# Changes to an antibody Fv against an HPt domain-containing protein

Target, an HPt domain-containing protein from Alphaproteobacteria: MGGPASRMLTPEAYRKANAALEEVIPPIDDEVRRLLQELQDALQAKQAGGRDVMWNNAHEIRGLAGTVRKVTLGQAANLICHYLNDTAADFIPDQGVMQTIVVVAHQALREDADTDPMIKVLVQDGARAVLAQRHREGRD

Starting Fv: VH: QVKLVQSGAEVKKPGASVKVSCKASGYTLDDSIVAWVRQAPGQGLEWIGEILPAKGVKNYAQKFQGRATMTADTSTSTVYMELSSLRSEDTAVYYCARQENLLYGLTVWGQGTTVTVSS VL: DIQMTQSPSSLSASVGDRVTITCQASQDISLSLNWYQQKPGKAPKLLIYYTNNLQSGVPSRFSGSGSGTDYTFTISSLQPEDIATYYCQQTYSSSKTFGGGTKVEIK

The predicted pose of the binder on its target:
């Protein structure tokens, strides 16, 4: 976040500006939920351009996960990107496999997700599902 | 063909413990989740906890933390739930149920085990 | 644990009526909600998983919707065999709590 001021600001002034900006910007968790909802809508619509929406939203979620240090969320987003990599622009992904990974991403928003062994298992299940599905689709 | 078969009815005194078994038939224990759910007479469903037998991972509802203990014996494809310090309000039908993963709900249910706690 | 408030606790409707049952979670559960049907003396039966996906073999008159904290279960045209108690269950948290149930009767 760069300050918009044309003059040098004191450290105190920067902290106050950042605090005020954060009150206007929605919480990271809300933005991730919005991106996941858009991704899920694109998945269900099964229309041209949906693959790019899903990939772009997953890519953005991966960046946000890094910012807030949510490892499991980043892993789930990576799985979505990996499933969609090397597909045509009009590709319609398998609904069950994509829904499985989207569920993992939703679960990963929990504050304790990175320390919950059950969630770790779900990430592993998602990874296996993606690999198996890519194989069924002739891509691995 | 996949079934969950539970042990028989139990009658217990307050303060005792009960251990209910849940044997998987038609598959071996794997990465799927086994949950325990109870239902007191005339009441709703109450989730007790879950176990992922292959990994030994367990979660319990807060109400049962410290009183319920789940274990698995993969060599016999059996999951156990033990409830200690029994009270009359623990009288219920106890179900085990299988969930393939978090996306899918509890799709296979045991027949239920009636536990009666009376003085 | 996440509290699940299910409404109504009971209802009475005629064959062919549209029936609507709601569940409200004490926090956002990110679509992680299932619906079960239970008939007297039987184990529960999964109808809908992850908000709106019908389990295999479940009639299309059953549906689910919702997001955030608010979820809805609908029977589009009530049939005599739908007399049962219906439960929601959240699976978002590590403790996967059920709603209190809704008893559906034919009047």
């Amino acid at each position: 976040m760069g300050g918009p001021a044309s003059r040098m600001l004191t450290p105190e002034a920067y902290r106050k500006a950042n605090a005020a900006l954060e009150e206007v910007i929605p919480p990271i968790d809300d933005e991730v939920r919005r991106l996941l909802q858009e991704l899920q809508d694109a998945l269900q619509a099964k229309q041209a351009g949906g693959r790019d929406v899903m990939w772009n939203n997953a890519h953005e979620i991966r960046g946000l996960a890094g910012t807030v240090r949510k490892v499991t969320l980043g892993q789930a987003a990576n799985l979505i990107c990996h499933y969609l990599n090397d597909t045509a622009a009009d590709f319609i992904p398998d609904q069950g496999v994509m829904q499985t990974i989207v569920v993992v991403a939703h679960q990963a928003l929990r504050e304790d997700a990175d320390t919950d062994p059950m969630i770790k298992v779900l990430v592993q299940d998602g990874a296996r599902a993606v690999l198996a599905q890519r194989h069924r689709e002739g891509r691995d | 063909q996949v079934k969950l078969v539970q042990s028989g009815a139990e009658v217990k005194k307050p303060g005792a413990s009960v251990k209910v078994s849940c044997k998987a038939s038609g598959y071996t224990l794997d990465d799927s989740i086994v949950a325990w759910v109870r239902q007191a007479p005339g009441q709703g469903l109450e989730w007790i906890g879950e176990i992922l037998p292959a990994k030994g991972v367990k979660n319990y509802a807060q109400k049962f933390q410290g009183r319920a203990t789940m274990t698995a014996d993969t060599s016999t494809s059996t999951v156990y739930m033990e409830l200690s310090s029994l009270r009359s309000e623990d009288t219920a039908v106890y179900y085990c149920a299988r969930q393939e993963n978090l996306l899918y709900g509890l799709t296979v249910w045991g027949q239920g085990t009636t536990v009666t706690v009376s003085s | 644990d996440i509290q699940m408030t299910q409404s109504p606790s009971s209802l009475s409707a005629s064959v062919g009526d549209r029936v609507t049952i709601t569940c409200q979670a004490s926090q956002d559960i990110s679509l992680s909600l299932n619906w079960y049907q239970q008939k007297p003396g039987k184990a529960p039966k999964l109808l809908i998983y992850y908000t709106n996906n019908l389990q295999s073999g479940v009639p299309s008159r059953f549906s689910g919707s919702g997001s955030g904290t608010d979820y809805t279960f609908t029977i589009s045209s009530l049939q005599p065999e739908d007399i049962a108690t219906y439960y929601c269950q959240q699976t978002y948290s590590s403790s996967k709590t059920f709603g209190g149930g809704t008893k559906v009767e034919i009047k």

Structures and binding effects were all computed, and none was measured. Numbering is sequential along each chain, not by an antibody scheme. Binder residues are marked VH or VL, and all others belong to the target.

The site was mostly helical. VH CDR-H2 covered the nonpolar Pro117, Met118 and Val121, CDR-H3 lay against Gln99, Thr100, Val103, Gln107 and Leu122, and the VL loops reached Arg33, His106, Gln107 and Arg110. The starting Fv was the first working design.

## VL Ser30Arg

VL Ser30, in CDR-L1, hydrogen-bonded to Arg33 and rested against His106. Against the working design, the variant was predicted to bind far more weakly. No reliable pose emerged, perhaps because a long cation fitted poorly beside Arg33.

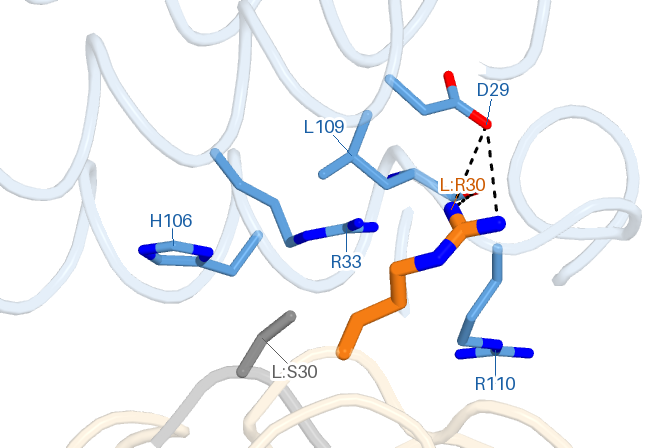
VL Ser30Arg near Arg33 and His106, with the old side chain gray, the new one orange and target residues blue. Each close-up shows one of several predicted models, with close polar atoms joined by dashes; the text follows the consensus of the predictions, so the two can differ.

## VH Asp31Gly, VH Lys55His and VL Ser32Tyr

VH Asp31 formed a salt bridge with Arg128 but sat near the like-charged Asp125. VH Lys55 lay against Val121, and VL Ser32 hydrogen-bonded to Gln107. Together the changes seemed to cut predicted affinity sharply. The complex could not be placed with confidence, and no single change could be blamed.

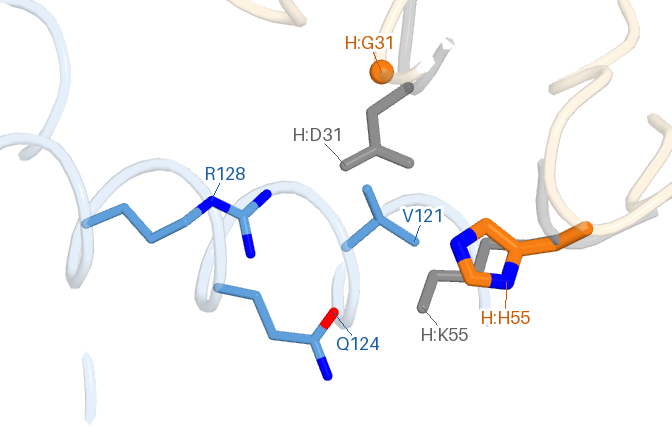
VH Lys55His and VH Asp31Gly near Val121 and Arg128, with the variant laid onto the earlier pose.

## VH Asn59Glu

VH Asn59, in CDR-H2, only grazed Asp116 and Met118. With glutamate here, the Fv was expected to bind much less strongly. Its pose was uncertain, possibly because the new acid was repelled by Asp116.

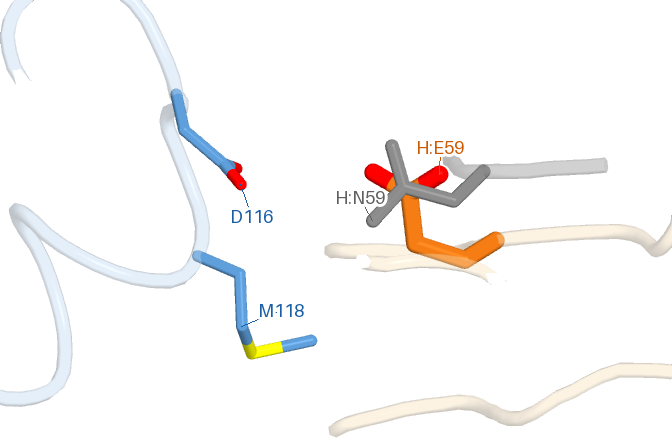
VH Asn59Glu beside Asp116 and Met118.

## VH Ile33Tyr, VH Leu52Gln and VL Ser32Tyr

VH Ile33 and VH Leu52 both touched Met118, the leucine also reached Val121, and VL Ser32 bonded to Gln107. The set appeared to hurt modelled binding badly. No dependable pose was found. A polar amide may have suited the nonpolar patch poorly, or either tyrosine may have been too large.

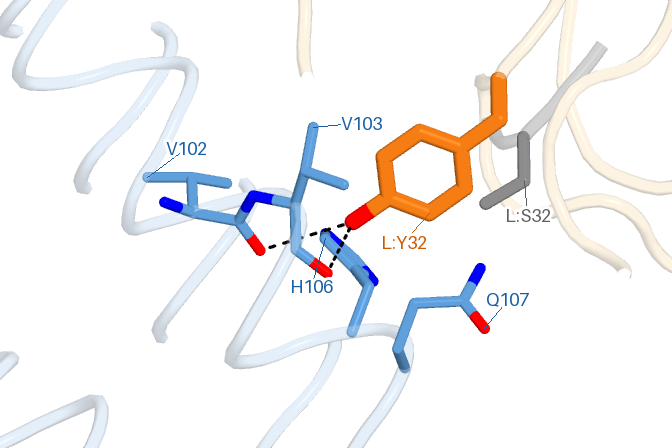
VL Ser32Tyr near Val103, His106 and Gln107.

## VH Lys55His

VH Lys55, in CDR-H2, lay against Val121. The variant was predicted to bind more tightly than the working design, and replaced it.

Histidine kept the Val121 contact, while VH Ile33 lost its packing against Met118. A compact, mostly neutral ring may suit a valine better than lysine does, though the contacts did not explain the gain. The earlier loss with this change probably came from its companions.

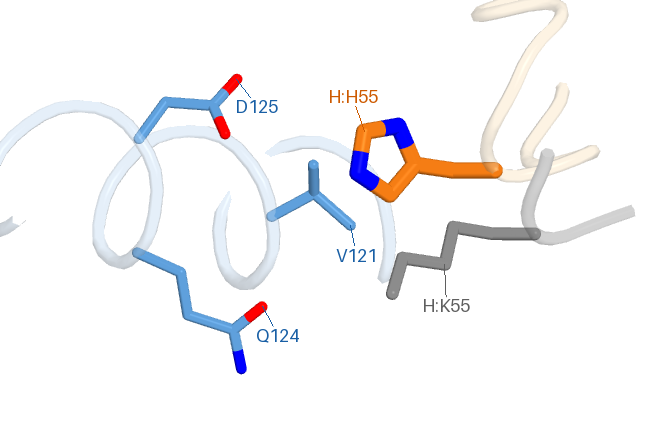
VH Lys55His near Val121, Gln124 and Asp125.

## VH Glu100Val, VH Tyr104Ile and VL Ser32Leu

In CDR-H3, VH Glu100 had no steady contact and VH Tyr104 only brushed Gly96. VL Ser32 by now scarcely reached Gln107. The changes seemed to raise predicted affinity greatly, and all three entered the working design.

VL Leu32 nestled against Val103, His106 and Gln107, and VH Ile104 met Gln99, while VH Val100 still had no steady partner. CDR-H3 also resettled: VH Asn101 gained a backbone hydrogen bond with Thr100, VH Leu102 traded Gln107 for Thr100, and VH Leu103 traded Gln99 for Val104. VL Tyr50 lost Val103. Better nonpolar filling along this helix was a plausible cause, but no change was tested alone.

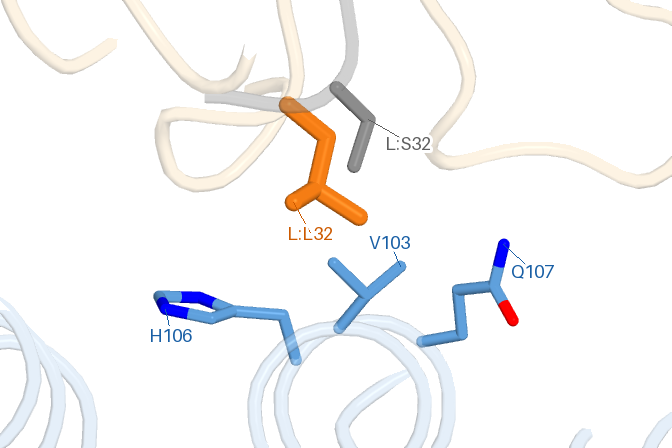
VL Ser32Leu with Val103, His106 and Gln107.

## VH Leu52Phe, VH Leu103Phe and VL Tyr92Arg

VH Leu52 covered Met118 and Val121, and VH Leu103 touched Val103, Val104 and Leu122. VL Tyr92, in CDR-L3, lay along His106, Gln107 and Arg110 and hydrogen-bonded with the last. So changed, the Fv was expected to bind far less strongly. It had no trustworthy pose. The rings may have crowded spaces that fitted leucine, and the arginine may have repelled Arg110.

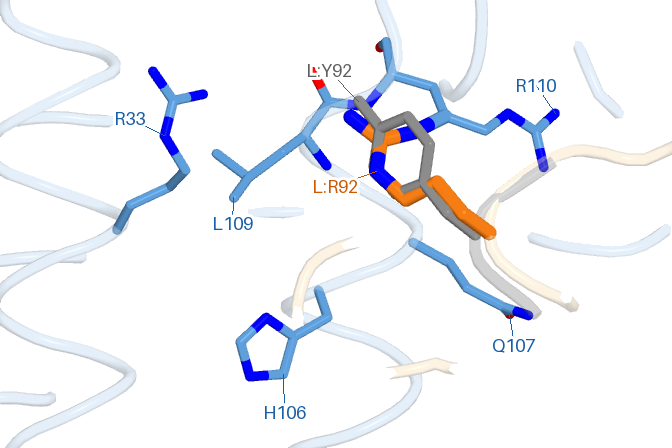
VL Tyr92Arg near His106, Gln107 and Arg110.

## VH Leu102Ala

VH Leu102 sat against Thr100 and Leu122. Shortening it appeared to hurt modelled binding. Alanine only skimmed those residues, Val103 and Val104. VH Ile33 regained Met118, but VH Ile104 lost Gln99 and VL Asn53 lost its packing with Gln44. A methyl group was probably too small to bridge the two helices.

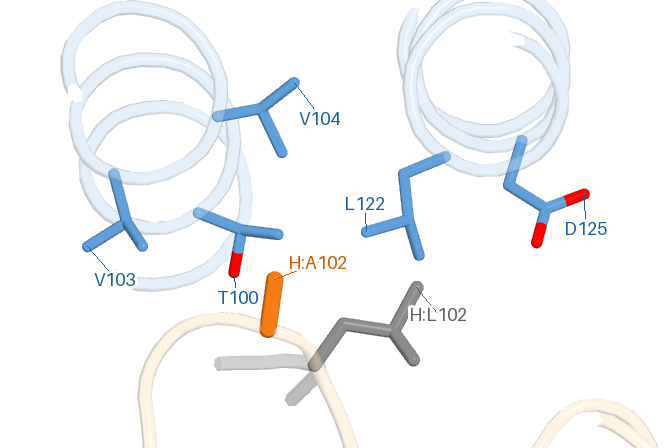
VH Leu102Ala near Thr100, Val104 and Leu122.

## VL Ser30Asn, VL Leu32Tyr and VL Asn53Lys

VL Ser30 hydrogen-bonded to Arg33 and His106, VL Leu32 touched Val103, His106 and Gln107, and VL Asn53, in CDR-L2, bonded to Gln44. Relative to the working design, predicted binding was far weaker.

The pose shifted. VL Asn30 held Arg33 but not His106, VL Tyr32 bonded to the His106 backbone and reached Leu109 and Arg110, and VL Lys53 just grazed Q37's side of the site. New hydrogen bonds with Asp116 and Gln107 apparently did not make up for CDR-H3 losing Thr100.

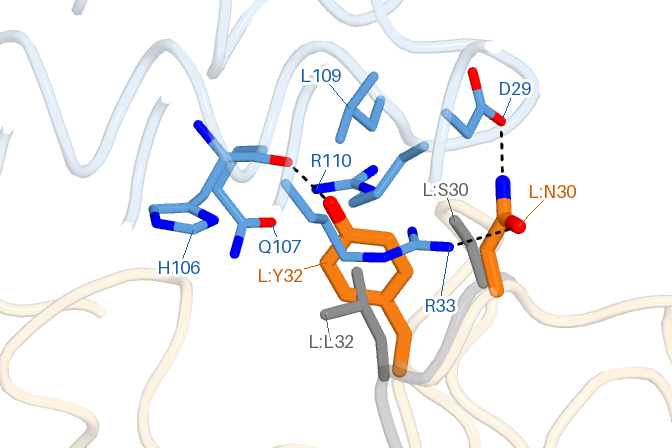
VL Leu32Tyr and VL Ser30Asn near Arg33, His106 and Arg110, with the old binder laid onto the new pose.

## VH Leu102Phe, VL Ser30Asn and VL Asn53Lys

VH Leu102 spanned Thr100 and Leu122, VL Ser30 bonded to Arg33 and His106, and VL Asn53 to Gln44. The combination seemed to lower predicted affinity steeply.

The Fv moved again. VH Phe102 met Gln107, Met118 and Leu122, VL Asn30 bonded to Asp29, Arg33 and the Leu109 backbone, and VL Lys53 hardly reached Gln37. CDR-H3 lost Gln99, Thr100 and Val104, which suggested that the larger side chains had displaced it.

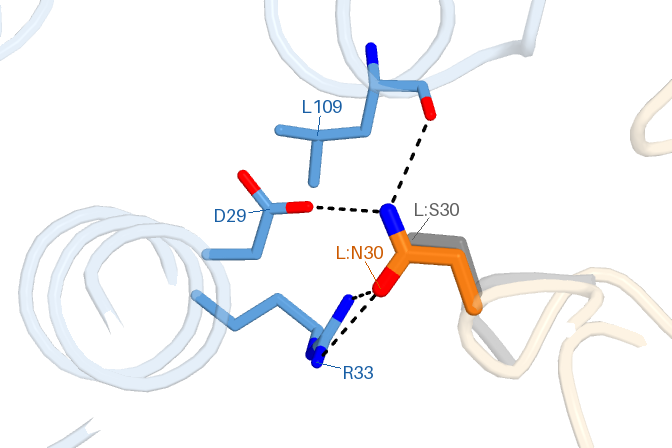
VL Ser30Asn near Asp29, Arg33 and Leu109, with the old binder laid onto the new pose.

## VH Glu50His

VH Glu50, in CDR-H2, touched Met118. With histidine, the Fv was expected to bind much less strongly. The Met118 contact survived, but CDR-H3 lost its Thr100 hydrogen bond and Val104 contact, and VL Lys96 came near Arg110. The glutamate may have helped offset those positive charges.

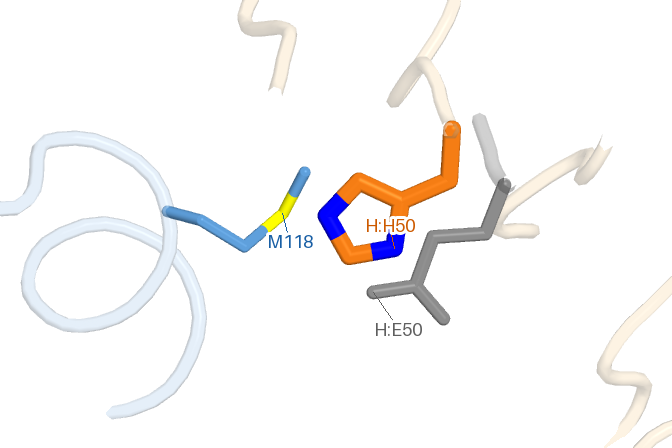
VH Glu50His beside Met118.

## VH Asn59Phe

VH Asn59 made only glancing contact with Met118. Phenylalanine appeared to harm modelled binding severely, and the pose was unresolved. Since glutamate had also fared poorly, size may have mattered here as well as charge.

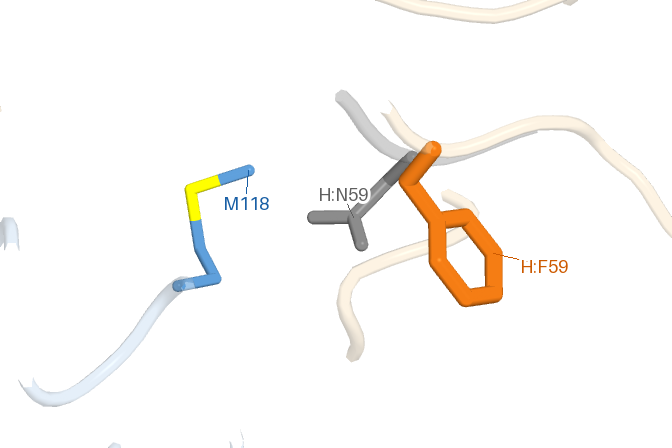
VH Asn59Phe beside Met118.

## VL Thr91Gly, VL Tyr92His and VL Ser93Thr

In CDR-L3, VL Thr91 made a backbone hydrogen bond with Gln107, VL Tyr92 spanned His106, Gln107 and Arg110, and VL Ser93 brushed Arg110. The variant was predicted to bind far more weakly than the working design. No pose could be trusted. Glycine may have loosened the loop, and histidine offered a smaller ring with no hydroxyl.

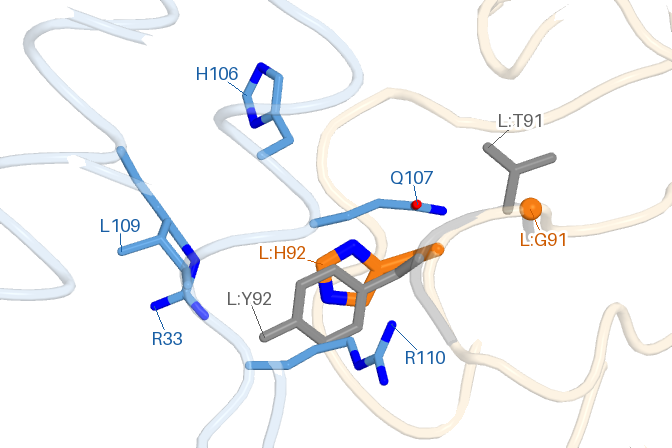
VL Tyr92His and VL Thr91Gly near His106, Gln107 and Arg110.

## VH Ile33Met, VL Tyr50Asp and VL Asn53Lys

VH Ile33 lightly touched Met118 and Leu122. VL Tyr50, in CDR-L2, lay against Gln40, Val102 and His106 and hydrogen-bonded to the histidine, while VL Asn53 held Gln44. The changes seemed to reduce predicted affinity greatly.

Neither VH Met33 nor VL Asp50 found a steady partner, VL Lys53 bonded to Gln37 instead, and CDR-H3 lost contacts with Gln99, Thr100 and Val104. Removing the broad tyrosine ring was a likely contributor.

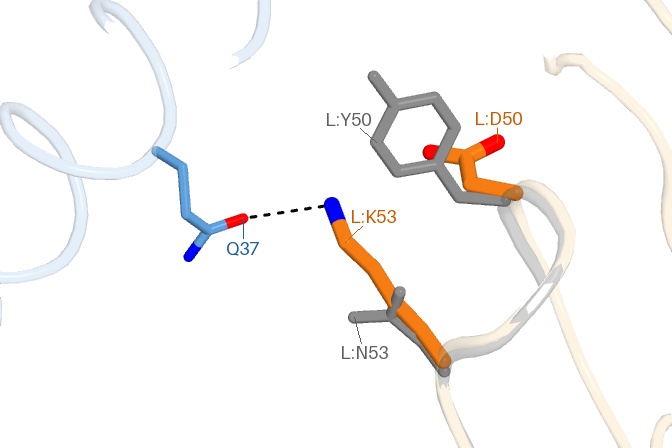
VL Tyr50Asp and VL Asn53Lys with Gln37, the old binder laid onto the new pose.

## VL Tyr92Thr

VL Tyr92 covered His106, Gln107 and Arg110, and hydrogen-bonded to the Arg110 backbone. With threonine, the Fv was expected to bind far less strongly, and it lacked a credible pose. Threonine kept a hydroxyl but not the ring or reach, so this single change pointed to a need for tyrosine's shape.

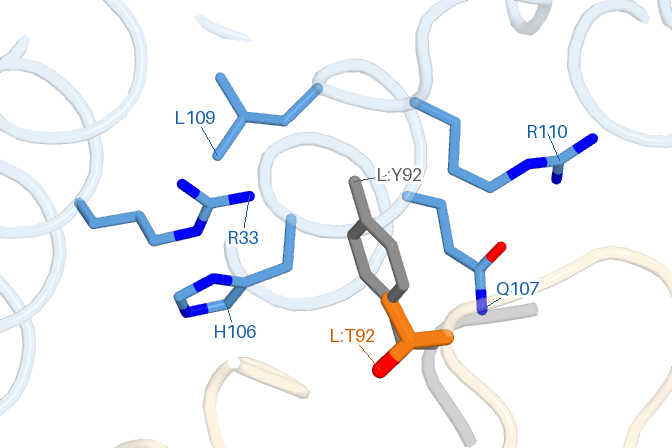
VL Tyr92Thr near His106, Gln107 and Arg110.

## VH Leu102Phe, VL Ser30Asn and VL Leu32Tyr

VH Leu102 touched Thr100 and Leu122, VL Ser30 bonded to Arg33 and His106, and VL Leu32 met Val103, His106 and Gln107. The set appeared very damaging to modelled binding.

VH Phe102 moved to Gln107, VL Asn30 bonded to Asp29 and Arg33, and VL Tyr32 reached Leu109 and Arg110. CDR-H3 again lost Gln99, Thr100 and Val104. Every shifted pose had included VL Ser30Asn, which made it a suspect, although it was never tested alone.

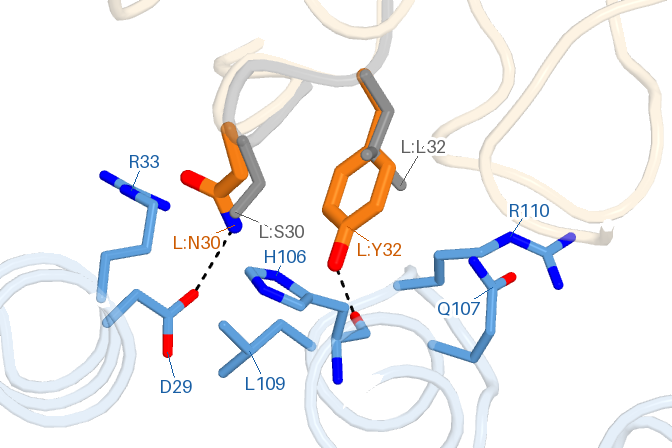
VL Ser30Asn and VL Leu32Tyr near Asp29, Arg33 and Arg110, with the old binder laid onto the new pose.

## The final design and what the target wants

The best design carried VH Lys55His, VH Glu100Val, VH Tyr104Ile and VL Ser32Leu. It was predicted to bind far better than the start, with a confidently modelled interface.

Final Fv: VH: QVKLVQSGAEVKKPGASVKVSCKASGYTLDDSIVAWVRQAPGQGLEWIGEILPAHGVKNYAQKFQGRATMTADTSTSTVYMELSSLRSEDTAVYYCARQVNLLIGLTVWGQGTTVTVSS VL: DIQMTQSPSSLSASVGDRVTITCQASQDISLLLNWYQQKPGKAPKLLIYYTNNLQSGVPSRFSGSGSGTDYTFTISSLQPEDIATYYCQQTYSSSKTFGGGTKVEIK

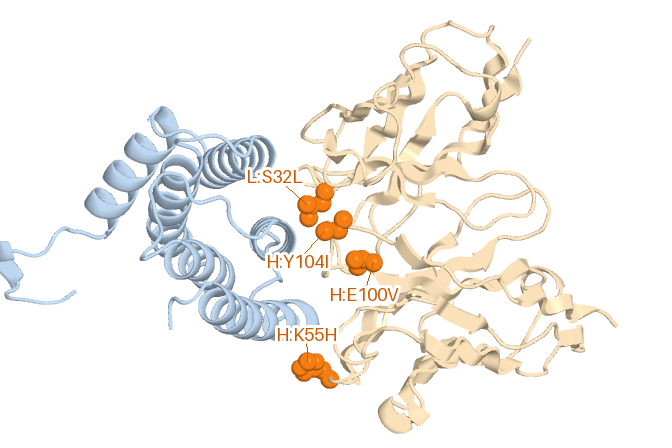
The final complex, with the target pale blue, the binder pale orange and the changed side chains as orange spheres.

The predictions favored medium aliphatic side chains along the helix from Gln99 to Gln107: VH Leu102, VH Leu103, VH Ile104 and VL Leu32, with VH Asn101 bonding to Thr100. Around Met118 and Val121 they favored VH Glu50, VH Leu52, VH His55 and VH Val57. On the more polar side, the favored design had a small VL Ser30 at Arg33 and His106, VL Asp28 paired with Arg33, VL Thr91 and VL Asn53 bonding to Gln107 and Gln44, and the broad rings of VL Tyr50 and VL Tyr92 against His106.

They disfavored arginine at VL position 30, larger residues at VH position 59, histidine at VH position 50, and shortening VH Leu102 or VL Tyr92. Aromatic rings in place of the interface leucines and lysine at VL position 53 also fared poorly, though only in combinations. New contacts elsewhere never compensated in the predictions when CDR-H3 lost its hold on Thr100.